Sequence Changes in a Minibinder Against the Nicotiana Protein R1A-3

A phenylalanine set between a glycine and a proline marked the binding site on late blight resistance protein homolog R1A-3 from Nicotiana. It lay in a long N-terminal loop that led into a β-strand.

Target sequence: MGLGKNENGFPVLDSLHRLETLKVHFFNSPKIGPSRLNFPLNLKKLTLCKFYLPPAEISIIAKLVKLEILKLQQVVFEREEWEVADEEFPKLKLLKLENLKLSQWRASDEAFQNLRRLVVTRCLKLEAIPLCFADLCSLERIEVKSCNQSVADSAMDIRNTQGEVYGIDYTKVSIEL

Starting binder, 78 residues: MEEEEEEIVVLRSREGRVYIFRIPPSGETVEIEIPDGNNVTLSLSRSGVSAEELLEELLEIFLDQLGIVEEERRRRRR

A model of the two together, with the target as the first chain:
Amino acid sequence: MGLGKNENGFPVLDSLHRLETLKVHFFNSPKIGPSRLNFPLNLKKLTLCKFYLPPAEISIIAKLVKLEILKLQQVVFEREEWEVADEEFPKLKLLKLENLKLSQWRASDEAFQNLRRLVVTRCLKLEAIPLCFADLCSLERIEVKSCNQSVADSAMDIRNTQGEVYGIDYTKVSIEL
Amino acid sequence: MEEEEEEIVVLRSREGRVYIFRIPPSGETVEIEIPDGNNVTLSLSRSGVSAEELLEELLEIFLDQLGIVEEERRRRRR
Repeated sequence: MGLGKNENGFPVLDSLHRLETLKVHFFNSPKIGPSRLNFPLNLKKLTLCKFYLPPAEISIIAKLVKLEILKLQQVVFEREEWEVADEEFPKLKLLKLENLKLSQWRASDEAFQNLRRLVVTRCLKLEAIPLCFADLCSLERIEVKSCNQSVADSAMDIRNTQGEVYGIDYTKVSIEL
Repeated sequence: MEEEEEEIVVLRSREGRVYIFRIPPSGETVEIEIPDGNNVTLSLSRSGVSAEELLEELLEIFLDQLGIVEEERRRRRR
């Protein structure tokens, strides 16, 4: 493997093992998410703005085992789909989704096992939050702002499911449409 | 003394790409602007390491990896 070569003009950052916070903002909304950035494994907070994320790129982010905060802003998912597999995002506590080009979001009930807070804002094409979020024992809050009614309904379905299956509604849901 | 000086490091690669490093007044992060066709901004921090130490580490990485042929350090007032 030709290590250290970075002909696309971006450095390889994986040698920064002590880096904990990274925010990357593309101003020109590239159509193709670059595999140009190798994210350091000890990253605790990642913010991506105006990224194109094919499945391979999002899979790399999902394996950042120390990641506690993920914020995606104006991100484009390939085919507007995001499927989260078993054991992905194991330490993630806060997920913020803002103004995404995303229609279909699915997740394994083995994903997001430590998630405490979900914020979804201005995701106008998003159809629903995955119902399996009702199984997340750590989930304390879902906030839905400026989304379609179907997203708001799915958040309420999650809380209602918790009450029906577990006998207690432990997730607070805030909706501002 | 109300003047806050901002140290800026500008790198230029052989291909003409420009990388602008700065430490914002907060002193907590290193910001890197890459104003080429992608116009990318990176903001980086880590606990236990000053922004100045992180800046030097980042500069070494960029110099090692990106064919840098010019380095200019400036101070700018706010």

In the starting model, the binder's fourth strand paired with the target strand running from Glu20 to Phe26, while its first helix and its second and third strands met the loop. All structures and outcomes were computed rather than measured, with each mutation's effect inferred from the predicted interface. Each mutant was made from, and compared with, the best design so far, termed the template.

(1) Upon T41I, in the binder's fourth strand, the complex was predicted to form about as readily, and the template was kept. Both threonine and isoleucine formed backbone hydrogen bonding with target His25 and rested against target Phe27, which suggested that the hydroxyl was dispensable.

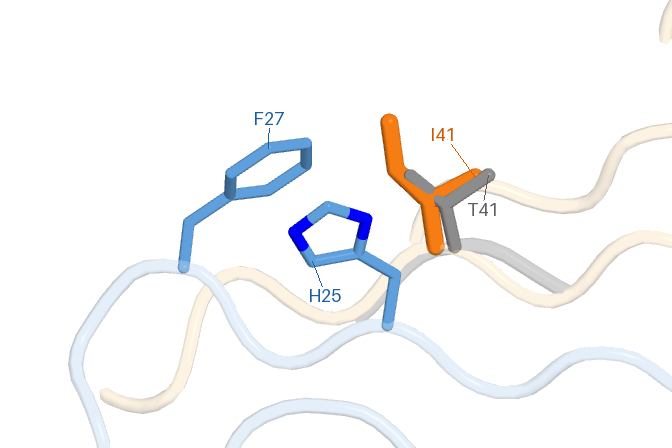
T41I beside target His25 and Phe27, with the old side chain in gray, the new one in orange and target residues in blue. Throughout, dashed lines are the polar contacts of just the one model drawn; a bond that most other predictions lack is treated as absent in the text.

(2) The fourth-strand mutation L42G weakened predicted binding and was discarded. Binder Leu42 had lain against target Val24, whereas the mutant could not be placed reliably on the target. Glycine removes the hydrophobic side chain and favors strands poorly, and either effect may have contributed.

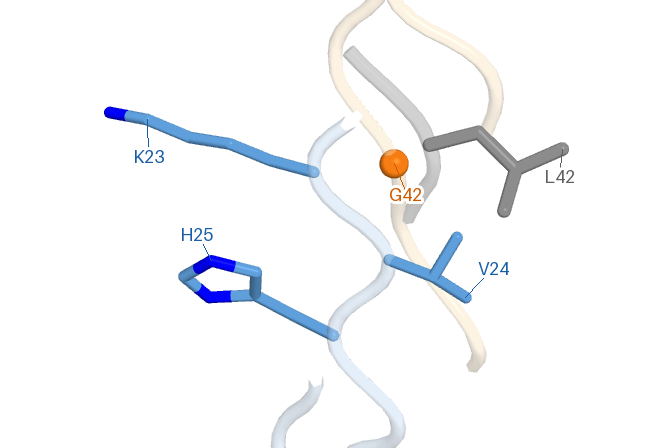
L42G with target Lys23, Val24 and His25.

(3) With S43I, one position further along, modelled binding held steady and the template stood. Binder Ile43 kept the serine's backbone pairing with target Lys23 and also packed against that residue, but the added contact brought no evident benefit.

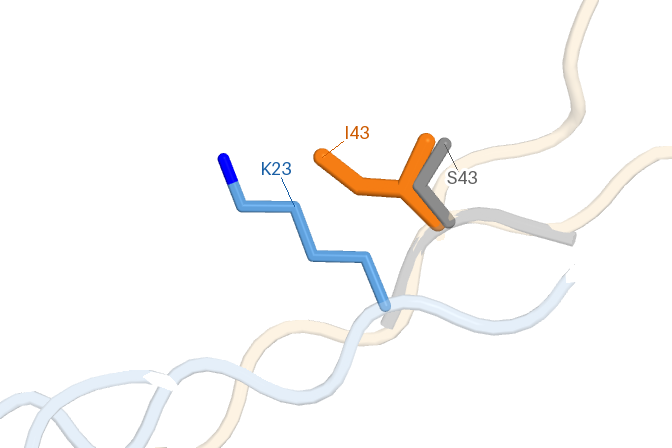
S43I with target Lys23.

(4) Upon V40A, early in the fourth strand, the complex was predicted to form more readily, and this mutant became the template. Binder Val40 had touched target Phe10 and Phe26, while alanine touched only Phe26. Nearby, binder Asn38 exchanged its contact with target Phe26 for a hydrogen bond to the backbone of target Asn8. The smaller side chain may have let the target loop settle more comfortably against the binder.

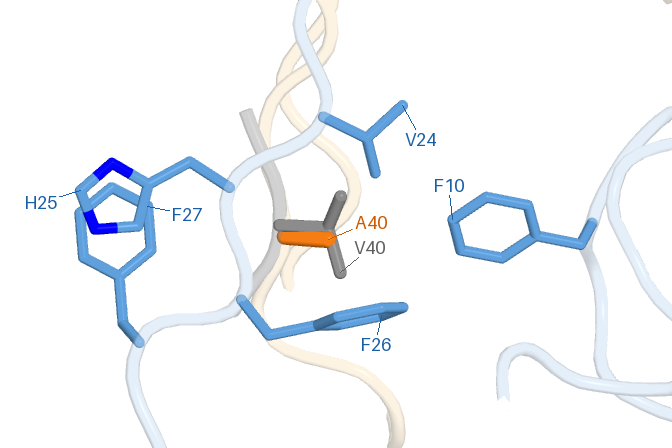
V40A with target Phe10, Val24, His25, Phe26 and Phe27.

(5) The first-helix mutation I61V left predicted binding essentially as it was and was not carried forward. Valine, like isoleucine, met target Leu16, so this hydrophobic contact apparently tolerated the loss of one carbon.

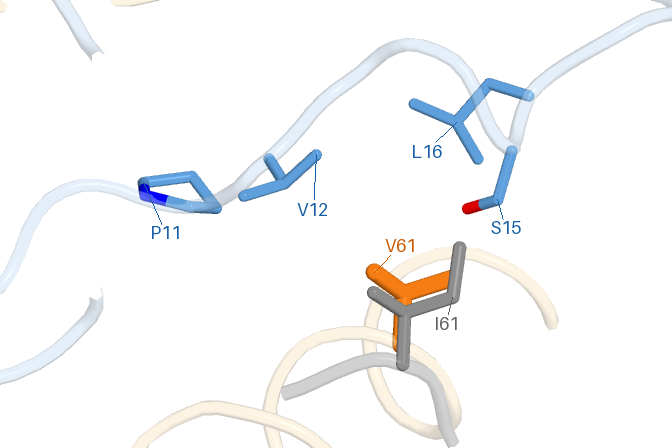
I61V with target Pro11, Val12, Ser15 and Leu16.

(6) With A40H, in the fourth strand, modelled binding deteriorated sharply, and alanine was retained. Binder Ala40 had sat against target Phe26, but the histidine mutant yielded no dependable arrangement of the complex. Together with the advantage of alanine over valine, this suggested a confined space with little room for an imidazole ring.

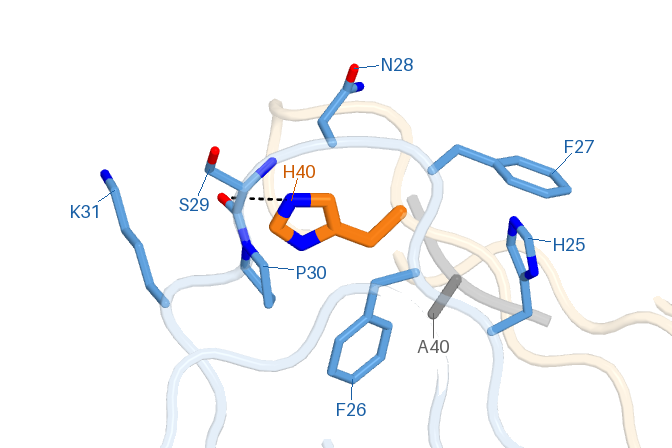
A40H with the target segment from His25 to Lys31.

(7) Upon Y19E, in the binder's second strand, the complex was predicted to form far less readily, and the mutation was rejected. Binder Tyr19 had hydrogen-bonded to the backbone of target Gly9, while the mutant's placement was too uncertain to assign contacts. Glutamate is shorter, lacks the ring and cannot donate a hydrogen bond when charged, any of which might have made it a poor partner for the loop.

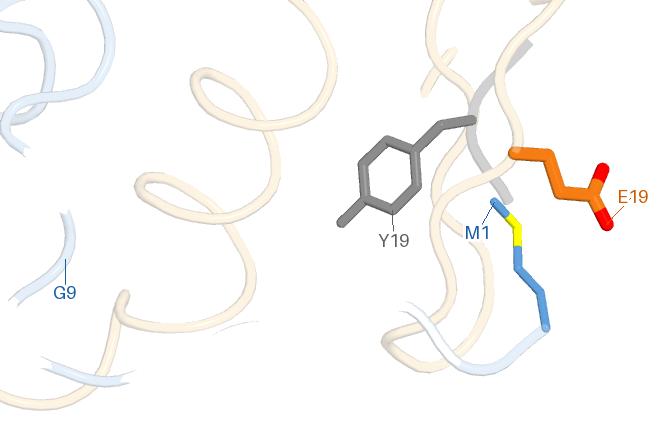
Y19E with target Met1 and Gly9.

(8) The first-helix mutation Q65V greatly weakened predicted binding and was dropped. Binder Gln65 had both leaned on target Val12 and hydrogen-bonded to its backbone. No trustworthy complex emerged for the mutant, but a short, nonpolar valine could not have supplied that bond, and its β-branching may also have disfavored the helix.

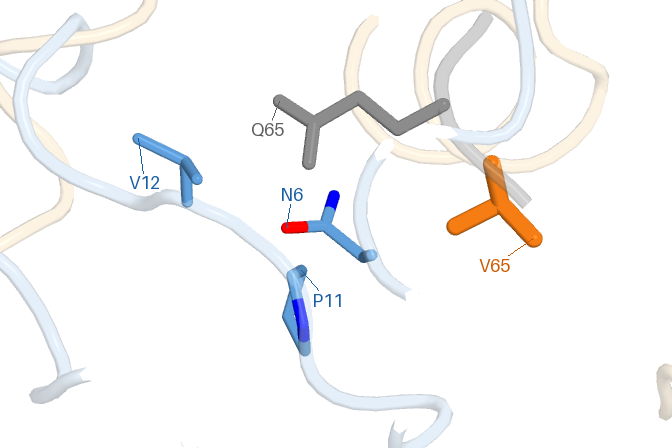
Q65V, overlaid on the template's pose, with target Asn6, Pro11 and Val12.

(9) With F62M, in the same helix, computed binding stayed level with the template, which was kept. Methionine took over the phenylalanine's contact with target Pro11, suggesting that a flexible hydrophobic chain could stand in for the ring. The hydrogen bond from binder Asn38 to target Asn8 disappeared at no apparent cost.

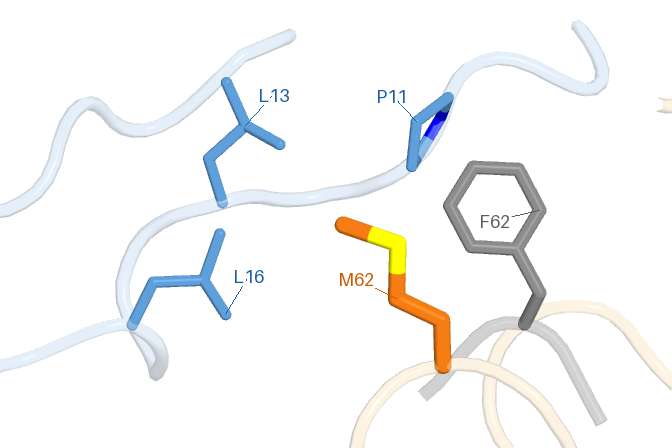
F62M with target Pro11, Leu13 and Leu16.

(10) Upon Y19W, in the second strand, the complex was predicted to form less readily, so tyrosine stayed. Tryptophan preserved the hydrogen bond to the backbone of target Gly9, and the contacts therefore did not explain the decline. The loss was milder than with glutamate, consistent with a larger aromatic donor being a partial substitute for tyrosine.

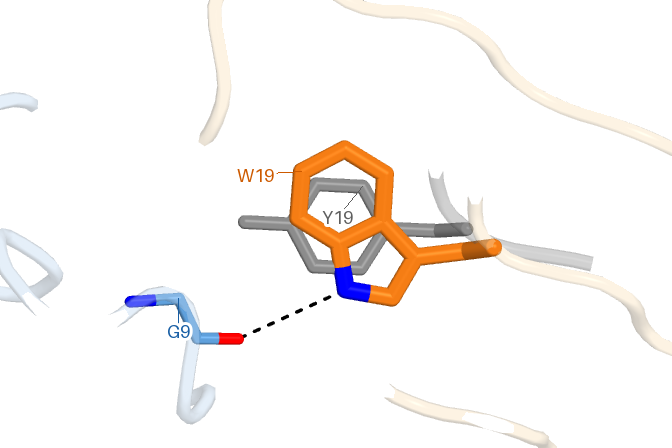
Y19W with target Gly9.

(11) The first-helix mutation L58Q severely weakened modelled binding and was set aside. In the template, binder Leu58 had nestled against target Leu16, whereas the mutant's position on the target was unresolved. A polar amide probably suited this hydrophobic surface poorly, though the binder's own packing may also have suffered.

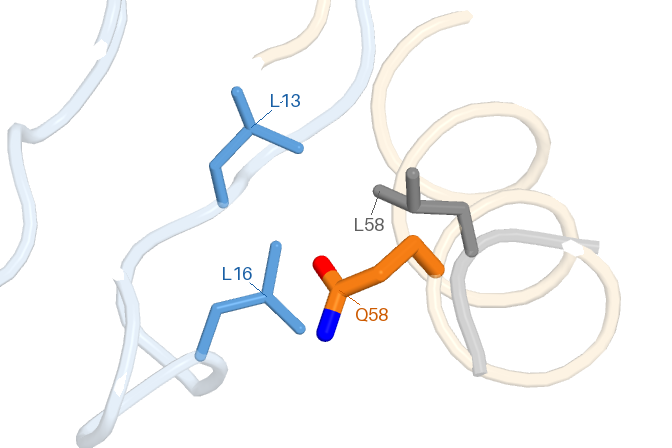
L58Q, overlaid on the template's pose, with target Leu13 and Leu16.

(12) With S47H, in the loop after the fourth strand, predicted binding held steady and the template was unchanged. Binder Ser47 had hydrogen-bonded to target Glu20. Histidine bonded to the same glutamate through its own backbone and also lay against it, and the two arrangements appeared roughly equivalent.

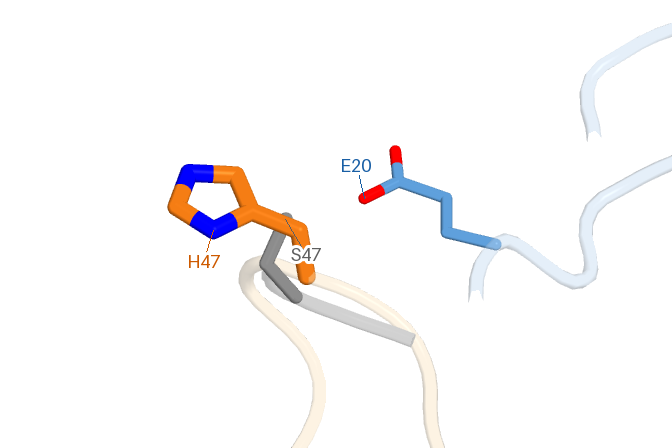
S47H with target Glu20.

(13) Upon R46Q, at the end of the fourth strand, the complex was predicted to form far more readily, and this mutant, which also carried V40A, became the template. Binder Arg46 had contacted target Arg18 and Leu19, bringing two positive charges close together. Glutamine kept both contacts and added a hydrogen bond to the backbone of target Leu19. In addition, binder Glu53 formed a salt bridge with target Arg18, binder Val49 came against the same arginine, and binder Ser47 packed against target Glu20. Relief of the repulsion probably allowed the target arginine to engage its new partners.

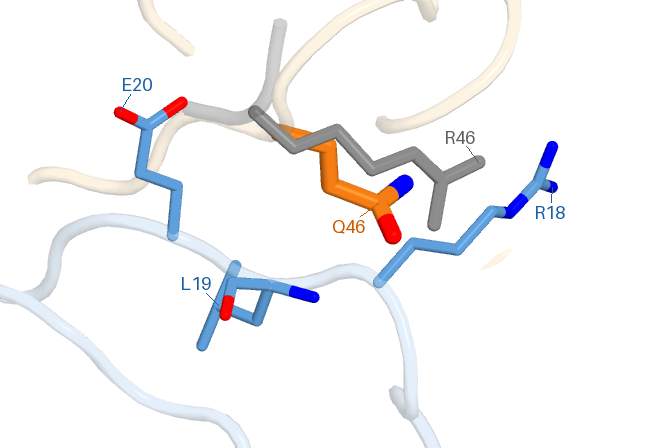
R46Q with target Arg18, Leu19 and Glu20.

(14) The fourth-strand mutation L42I greatly weakened predicted binding and was not adopted. In this template, binder Leu42 had only grazed target Phe10, Leu13, Lys23 and Val24, whereas isoleucine pressed against Phe10 and Val24. Binder Leu54, Ile61 and Phe62 gained contacts with target Leu16, Pro11 and Phe10, respectively. However, binder Asn38 parted from target Phe10, and binder Glu53 lost its salt bridge with target Arg18. Branching nearer the backbone may have shifted the interface unfavorably despite the added packing. Since glycine had also fared worse, both the bulk and the shape of leucine seemed to matter.

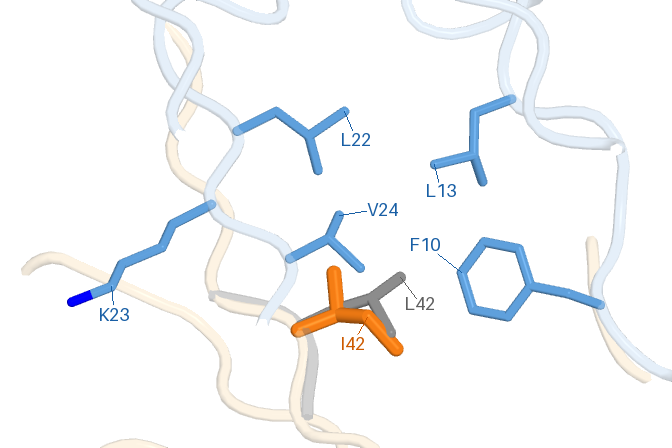
L42I with target Phe10, Leu13, Leu22, Lys23 and Val24.

(15) With S45K, in the same strand, modelled binding was about equal to that of the template, which was retained. Lysine maintained the backbone pairing with target Glu20 and Thr21 but lacked the serine's further hydrogen bonds to Thr21. The main chain thus appeared to make the important contribution here.

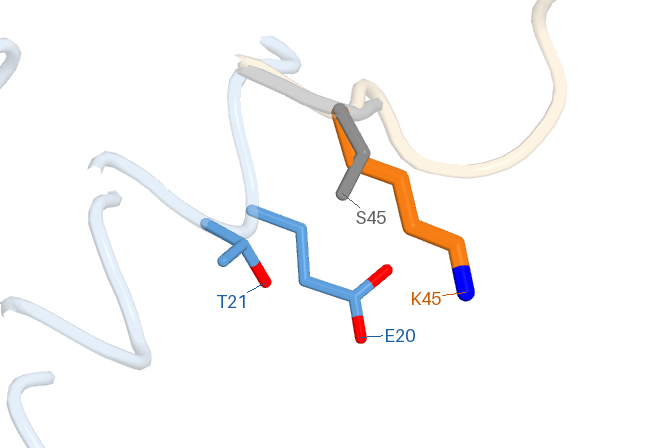
S45K with target Glu20 and Thr21.

The best design overall was mutant 13, which combined V40A and R46Q. Its interface was modelled with confidence, and its predicted binding was far better than that of the starting binder.

Final sequence: MEEEEEEIVVLRSREGRVYIFRIPPSGETVEIEIPDGNNATLSLSQSGVSAEELLEELLEIFLDQLGIVEEERRRRRR

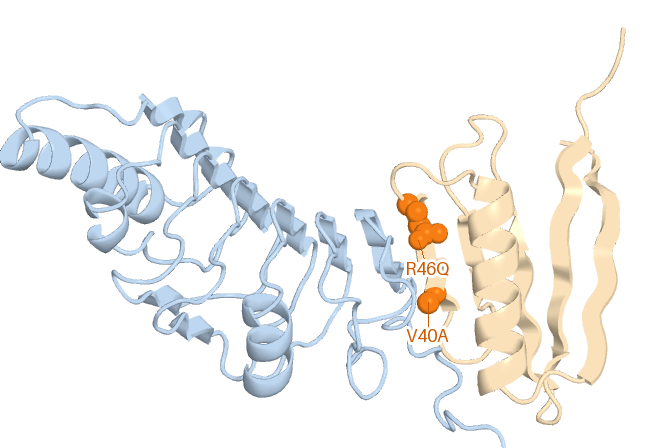
The final complex, with the target in pale blue, the binder in pale orange and the side chains introduced by V40A and R46Q as orange spheres.

Taken together, the predictions favored a binder strand paired with the target backbone from Glu20 to Phe27. Along that strand, binder positions 41, 43 and 45 each accepted the substitution tried, as did loop position 47. The preferred binder residues in between were a small alanine at 40, facing target Phe26, leucine at 42, near target Val24, and a neutral, polar glutamine at 46. The last lay beside target Arg18, which formed salt bridges with binder Glu53 and Glu57 in the final model.

Against the target loop, the predictions favored binder Tyr19 and Gln65 as hydrogen-bonding partners for the backbone of target Gly9 and Val12, and hydrophobic binder Leu58 against target Leu16. Binder positions 61 and 62 each tolerated another hydrophobic residue. The predictions disfavored bulk at binder position 40, glycine or isoleucine at 42, glutamate or tryptophan at 19, a polar amide at 58, valine at 65, and a positive charge at 46 next to target Arg18.